# Mutations in an antibody Fv modelled against a DUF2218 domain-containing protein

The binder, an antibody Fv, covers a largely helical surface of a DUF2218 domain-containing protein, where lysines, arginines and histidines lie beside a hydrophobic patch.

Target sequence: MAVISQLTLETTEVQRVIKRLGNHWKHKFEVVEQDGKTLIPFSDTDNVLLSFNETHLFAKLTTVDSDATTKLQQVVLNHINRMANQEFDGTWVDAPSE

Starting Fv: VH: EVQLVQSGAEVKKPGESLKISCKGSGYSPGLISMAWVRQMPGKGLEWMGMIVIDSSTKRYSPSFQGQVTISADKSITTAYLQWSSLKASDTAMYYCAREDDETFGGPAYWGQGTLVTVSS VL: DIVMTQTPLSSPVTLGQPASISCRSSQSLADIDDINQLSWLQQRPGQPPRLLIYKASNRFSGVPDRFSGSGAGTDFTLKISRVEAEDVGVYYCMQSEELPFTFGGGTKVEIK

Binder residues carry H: (heavy chain) or L: (light chain), target residues have no prefix, and numbering is sequential along each chain. The patch comprises loop residues Phe29 and Phe42 and helical residues Leu72 and Val75. All structures and effects on binding come from computational prediction, not from measurement. Each mutant is built on and compared with the reference, the best design up to that point.

(1) H:Ser55 to Val, H:Gly106 to Asp and L:Ser96 to Thr are together predicted to boost binding greatly. In CDR-H2, the serine hydrogen-bonds to the Phe42 backbone and touches Ser43, whereas valine lies against both Phe29 and Phe42. H:Asp106 has no stable target contact and L:Thr96 only grazes His27, so covering the aromatic rings is the likeliest benefit, although it is not isolated. This mutant becomes the reference.

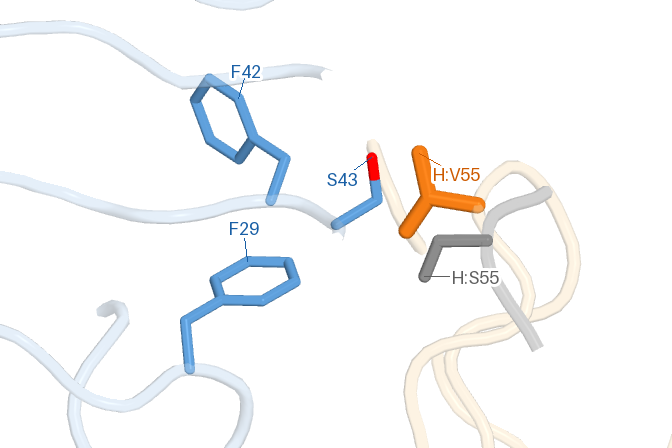
H:Ser55 to Val, with the old side chain in gray, the new one in orange, and target residues Phe29, Phe42 and Ser43 in blue. Dashes in these pictures mark polar contacts in a single prediction; a bond that most other predictions lack is treated as absent in the text.

(2) With H:Val55 to Ser, H:Glu99 to Asp and H:Ala108 to Val, the Fv is predicted to bind more weakly. Serine regains its hydrogen bond but gives up the aromatic packing. H:Asp99 preserves a salt bridge to Lys28, and H:Val108 makes no lasting contact, which supports a preference for valine at H:55.

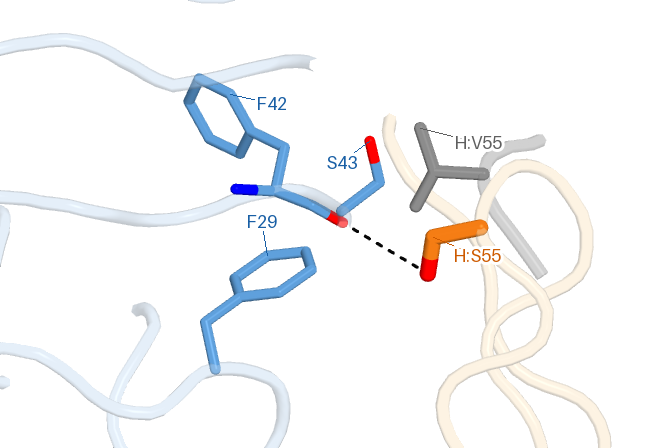
H:Val55 to Ser beside Phe29, Phe42 and Ser43.

(3) H:Ser33 to Asp, H:Arg59 to Lys, H:Glu102 to Asp and L:Thr96 to Gln leave predicted binding about the same. The CDR-H2 arginine hydrogen-bonds to the backbone of Lys26 and His27. Lysine loses these bonds but pairs with Glu30, while H:Asp33 pairs with Lys28. The new salt bridges may offset the loss, and the reference stands.

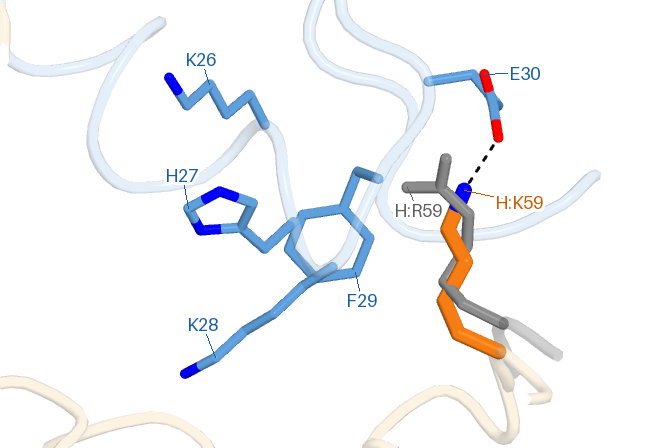
H:Arg59 to Lys with target residues Lys26 through Glu30.

(4) The mutant carrying H:Val55 to Gln, L:Leu99 to Tyr and L:Phe101 to His is predicted to bind much more weakly. Glutamine reaches Leu72 but leaves Phe29, bringing a polar amide to the hydrophobic patch. In CDR-L3, tyrosine still touches His27, but L:His101 lacks the phenylalanine's contact with that residue. Either loss could contribute.

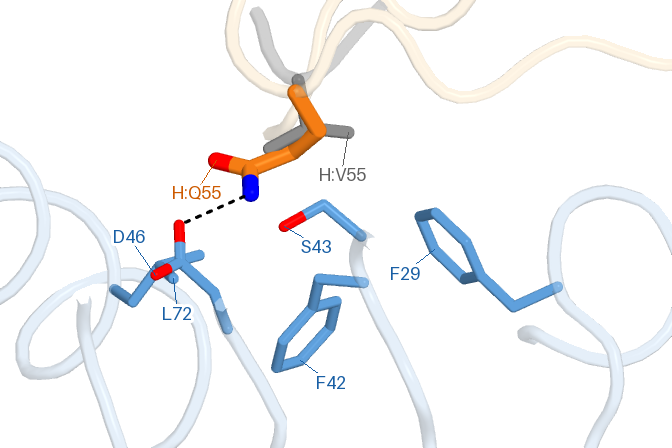
H:Val55 to Gln near Phe29, Phe42 and Leu72.

(5) H:Ser33 to Gln, H:Arg59 to Asn and L:Asp31 to His are predicted to diminish binding sharply. The shorter, neutral asparagine bonds to the backbone of Lys28 instead of Lys26 and His27, and the light chain loses an acid near a basic helix. Added packing of H:Gln33 against Lys28 and L:His31 against Asn23 apparently cannot compensate.

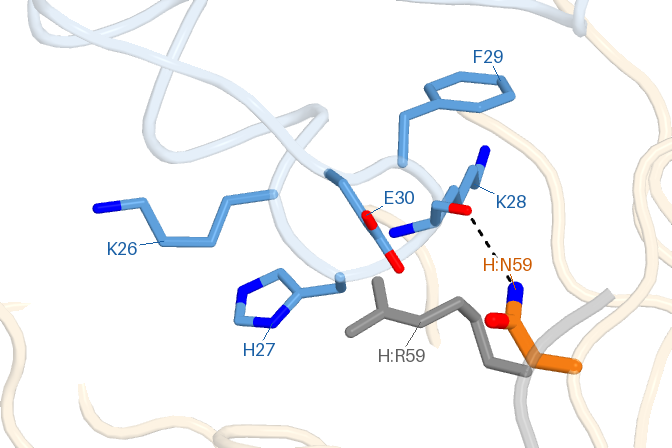
H:Arg59 to Asn alongside target residues Lys26 through Glu30.

(6) Combining H:Thr57 to Asp, H:Asp101 to Glu and L:Phe101 to Thr is predicted to diminish binding greatly. H:Glu101 gains bonds to His24, Trp25 and Lys28, but H:Asp57 drops the threonine's hydrogen bond to the Phe42 backbone, and L:Thr101 no longer holds His27. As in mutant 4, removing the light-chain phenylalanine is a plausible cost.

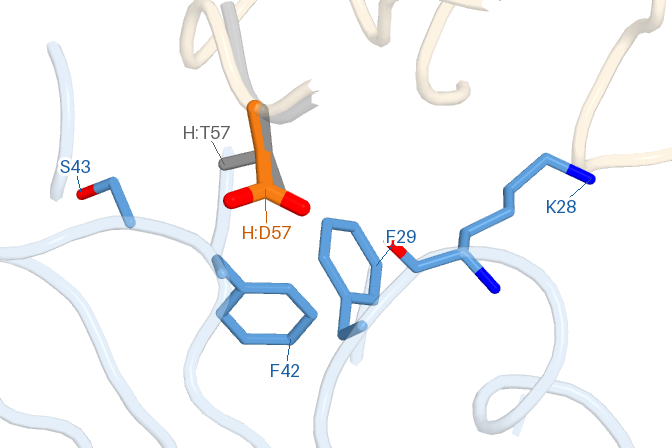
H:Thr57 to Asp with Lys28, Phe29, Phe42 and Ser43.

(7) An Fv with H:Ile32 to Tyr, H:Arg59 to Tyr, L:Glu97 to Gln and L:Glu98 to His is predicted to bind more weakly. H:Tyr59 keeps none of the arginine's contacts, and neutral L:Gln97 loses the salt bridge to Lys26. The other mutated residues remain peripheral, so these lost interactions are the more probable cause.

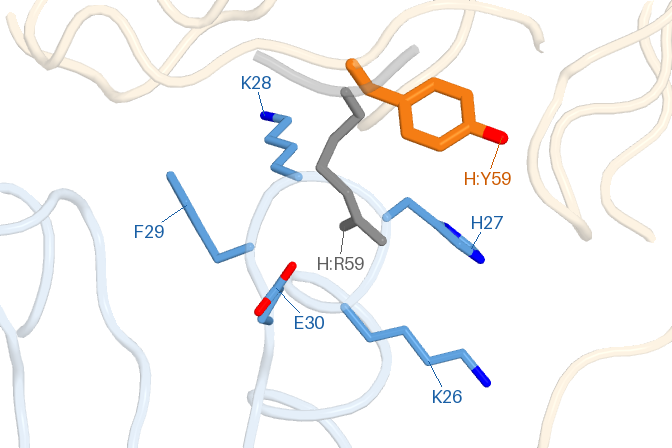
H:Arg59 to Tyr and the target segment from Lys26 to Glu30.

(8) H:Val55 to Ser, H:Thr57 to Ser, H:Glu99 to Asp and H:Phe104 to Asp are predicted to diminish binding. In CDR-H3, the phenylalanine rests against His24 and Arg82, while aspartate forms a hydrogen bond with the former and a salt bridge with the latter. These gains may be outweighed by losing the ring, or by H:Ser55 again surrendering its packing against Phe29 and Phe42.

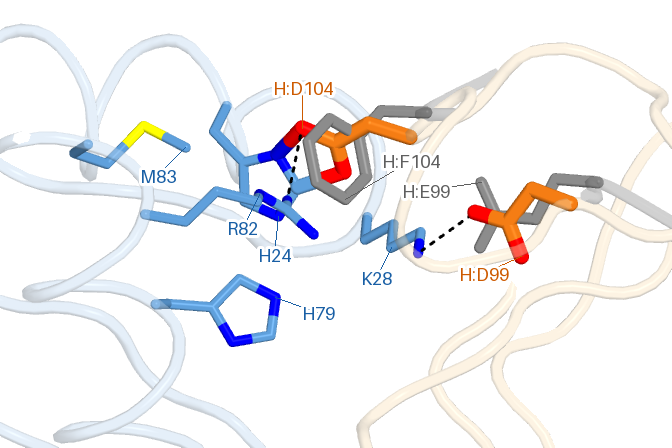
H:Phe104 to Asp and H:Glu99 to Asp among His24, Lys28, His79, Arg82 and Met83.

(9) With H:Leu31 to Gly, H:Thr57 to Met, L:Asp33 to Glu and L:Leu99 to Phe, the Fv is predicted to bind far more weakly. Its placement on the target is too uncertain to assign contacts. In the reference, H:Leu31 of CDR-H1 nestles among Trp25, Phe29, Phe42, Leu72 and Val75, so glycine would presumably leave this patch unfilled.

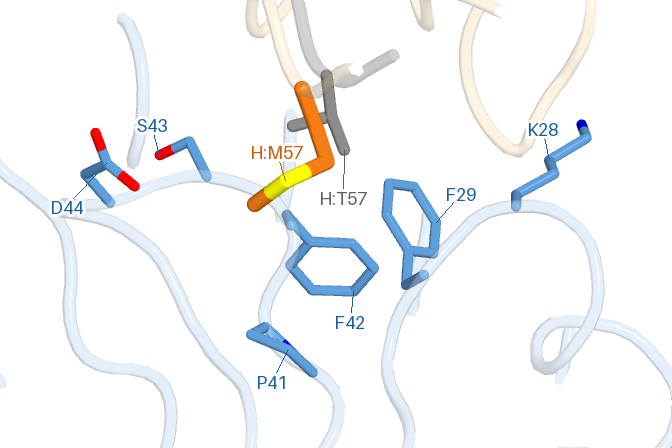
H:Thr57 to Met with Lys28, Phe29 and target residues Pro41 through Asp44.

(10) H:Arg59 to Glu, H:Glu102 to Gln, H:Phe104 to Ile and L:Glu98 to Arg are predicted to diminish binding severely. Glutamate cannot donate the arginine's hydrogen bonds and only brushes His27 and Lys28. Isoleucine keeps contact with Arg82 but not His24. L:Glu97 also parts from Lys26, and L:Phe101 from His27, suggesting a wider loosening along this helix.

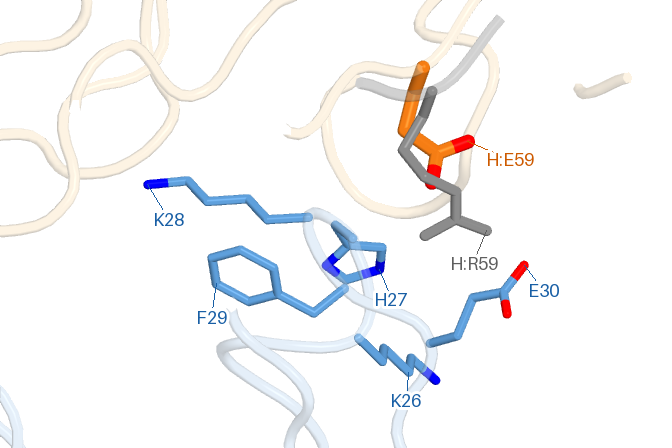
H:Arg59 to Glu next to target residues Lys26 through Glu30.

(11) The mutant with H:Asp54 to Ala, H:Thr57 to Ile, H:Arg59 to Gly and H:Glu99 to Arg is predicted to bind much more weakly. No reliable binding geometry emerges. The mutations remove acids that pair with Lys71 and Lys28, along with side chains that bond to the target backbone, and H:Arg99 may also repel Lys28.

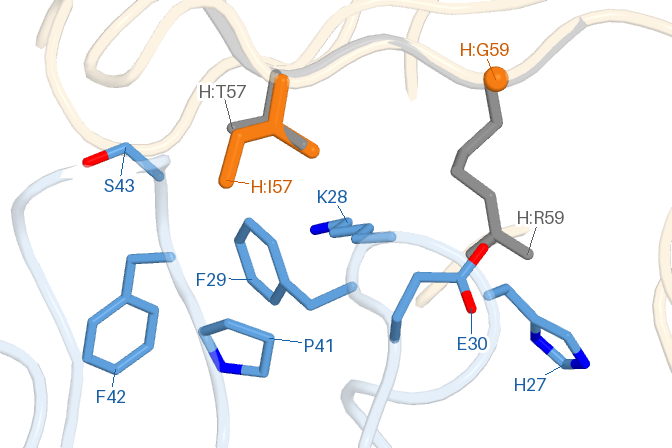
H:Thr57 to Ile and H:Arg59 to Gly near His27, Lys28, Phe29 and Phe42, with the mutant superimposed on the reference pose.

(12) H:Leu31 to Tyr, H:Val55 to Ile, H:Arg59 to Gly and L:Ile32 to Trp are predicted to diminish binding greatly. The Fv adopts a different pose. L:Trp32 occupies the hydrophobic patch, whereas the isoleucine lies along Lys19, Arg20 and Asn23, and H:Tyr31 and H:Ile55 move to Gln86. The rearrangement obscures how each residue would suit the original site.

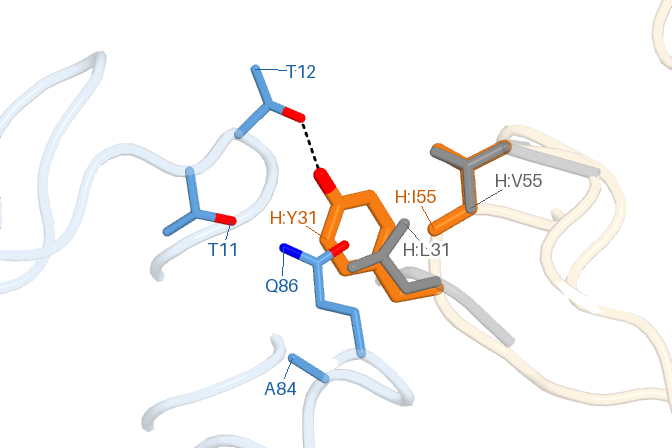
H:Leu31 to Tyr and H:Val55 to Ile near Thr11, Thr12, Ala84 and Gln86, with the reference Fv superimposed on the mutant pose.

(13) With H:Pro29 to Leu, H:Thr103 to Ser, H:Pro107 to Asp and L:Glu98 to Ala, the Fv is predicted to bind more tightly. Unlike the proline, H:Leu29 engages Gln74, through both packing and a backbone hydrogen bond. The backbones of H:Ser28 and H:Gly30 gain bonds to Lys71, although these also appear in mutants 3 and 6 without net benefit. The other mutated residues make little or no contact, so the Gln74 interaction is a plausible but unproven explanation. This mutant becomes the reference.

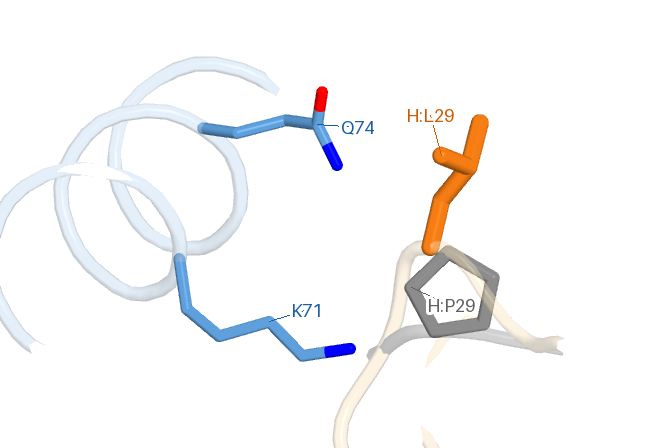
H:Pro29 to Leu beside Lys71 and Gln74.

(14) H:Asp54 to Glu, H:Thr57 to Asn and L:Asp33 to Glu are predicted to leave binding essentially unchanged. H:Glu54 touches Lys71 without the former salt bridge, H:Asn57 bonds to the backbone of Lys28 instead of Phe42, and L:Glu33 stays paired with Arg20. Neither lost interaction therefore appears indispensable. The reference is retained.

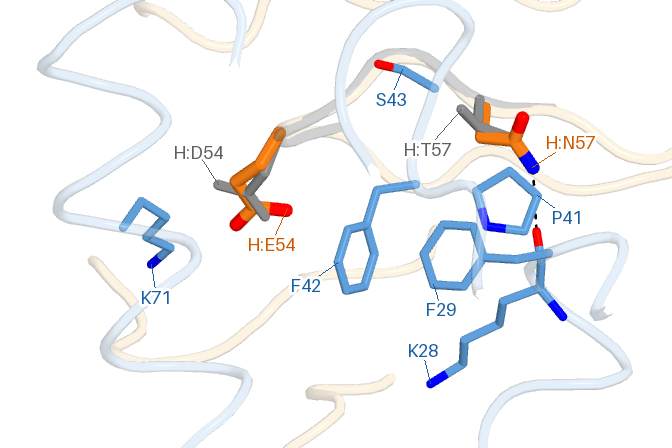
H:Thr57 to Asn and H:Asp54 to Glu with Lys28, Phe29, Phe42 and Lys71.

(15) After H:Ser28 to Lys, L:Ile32 to Pro and L:Glu97 to Ile, predicted binding is about the same. H:Lys28 merely skims Lys71, proline gives up most of the packing along Lys19, Arg20 and Asn23, and L:Ile97 releases Lys26 and His27. The contacts do not explain this tolerance, but it points to H:Arg59 as the likelier loss in mutant 7. These mutations are not carried forward.

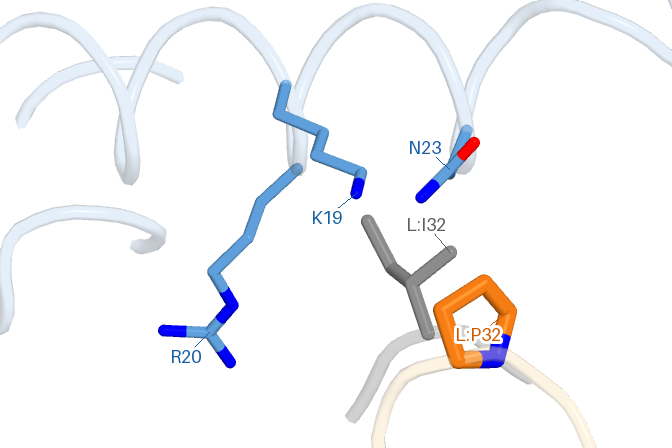
L:Ile32 to Pro beside Lys19, Arg20 and Asn23.

(16) An Fv bearing H:Leu31 to Phe, H:Val55 to His, L:Ile32 to Val and L:Asp34 to Gly is predicted to bind more weakly. H:Phe31 trades Val75 for Leu72, H:His55 trades Phe29 for Ser43, and H:Leu29 loses its packing against Gln74. Rings may fit the patch less well than compact aliphatic groups, though L:Val32 also withdraws from Lys19 and Arg20.

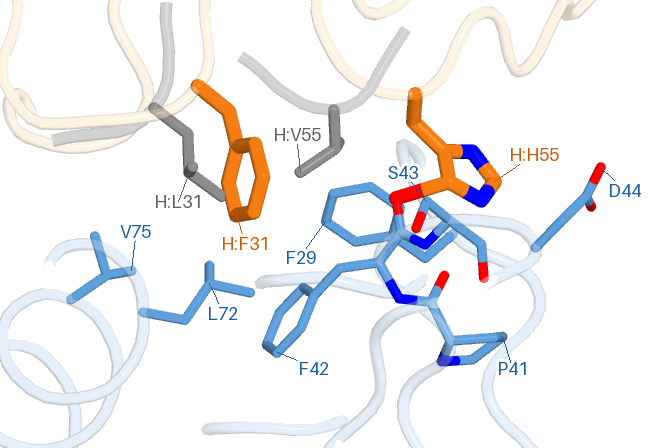
H:Leu31 to Phe and H:Val55 to His among Phe29, Phe42, Ser43, Leu72 and Val75.

The best design overall is mutant 13, which is predicted to bind far more tightly than the starting Fv. It carries H:Pro29 to Leu, H:Ser55 to Val, H:Thr103 to Ser, H:Gly106 to Asp, H:Pro107 to Asp, L:Ser96 to Thr and L:Glu98 to Ala.

Final Fv: VH: EVQLVQSGAEVKKPGESLKISCKGSGYSLGLISMAWVRQMPGKGLEWMGMIVIDVSTKRYSPSFQGQVTISADKSITTAYLQWSSLKASDTAMYYCAREDDESFGDDAYWGQGTLVTVSS VL: DIVMTQTPLSSPVTLGQPASISCRSSQSLADIDDINQLSWLQQRPGQPPRLLIYKASNRFSGVPDRFSGSGAGTDFTLKISRVEAEDVGVYYCMQTEALPFTFGGGTKVEIK

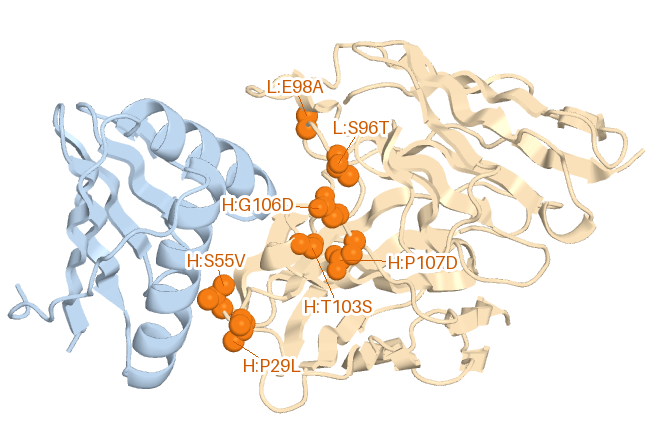
The final complex, with the target in pale blue, the binder in pale orange and side chains that differ from the start as orange spheres.

Because every mutant combines several mutations, preferences at single positions are inferences. The predictions favor compact aliphatic side chains over Phe29 and Phe42, namely leucine at H:31 and valine at H:55, with leucine at H:29 against Gln74. They also favor a long, positively charged hydrogen-bond donor at H:59 and phenylalanine at L:101 against His27. Around this core, the best design places acids at H:99 and H:101 opposite Lys28 and at L:33 opposite Arg20, while H:Phe104 covers His24, His79, Arg82 and Met83. Some variation appears tolerated at H:54, H:57, L:32 and L:97. The predictions disfavor polar residues at H:55, glycine or aromatic rings at H:31, neutral or acidic residues at H:59, polar replacements of L:Phe101 and, more tentatively, a positive charge at H:99.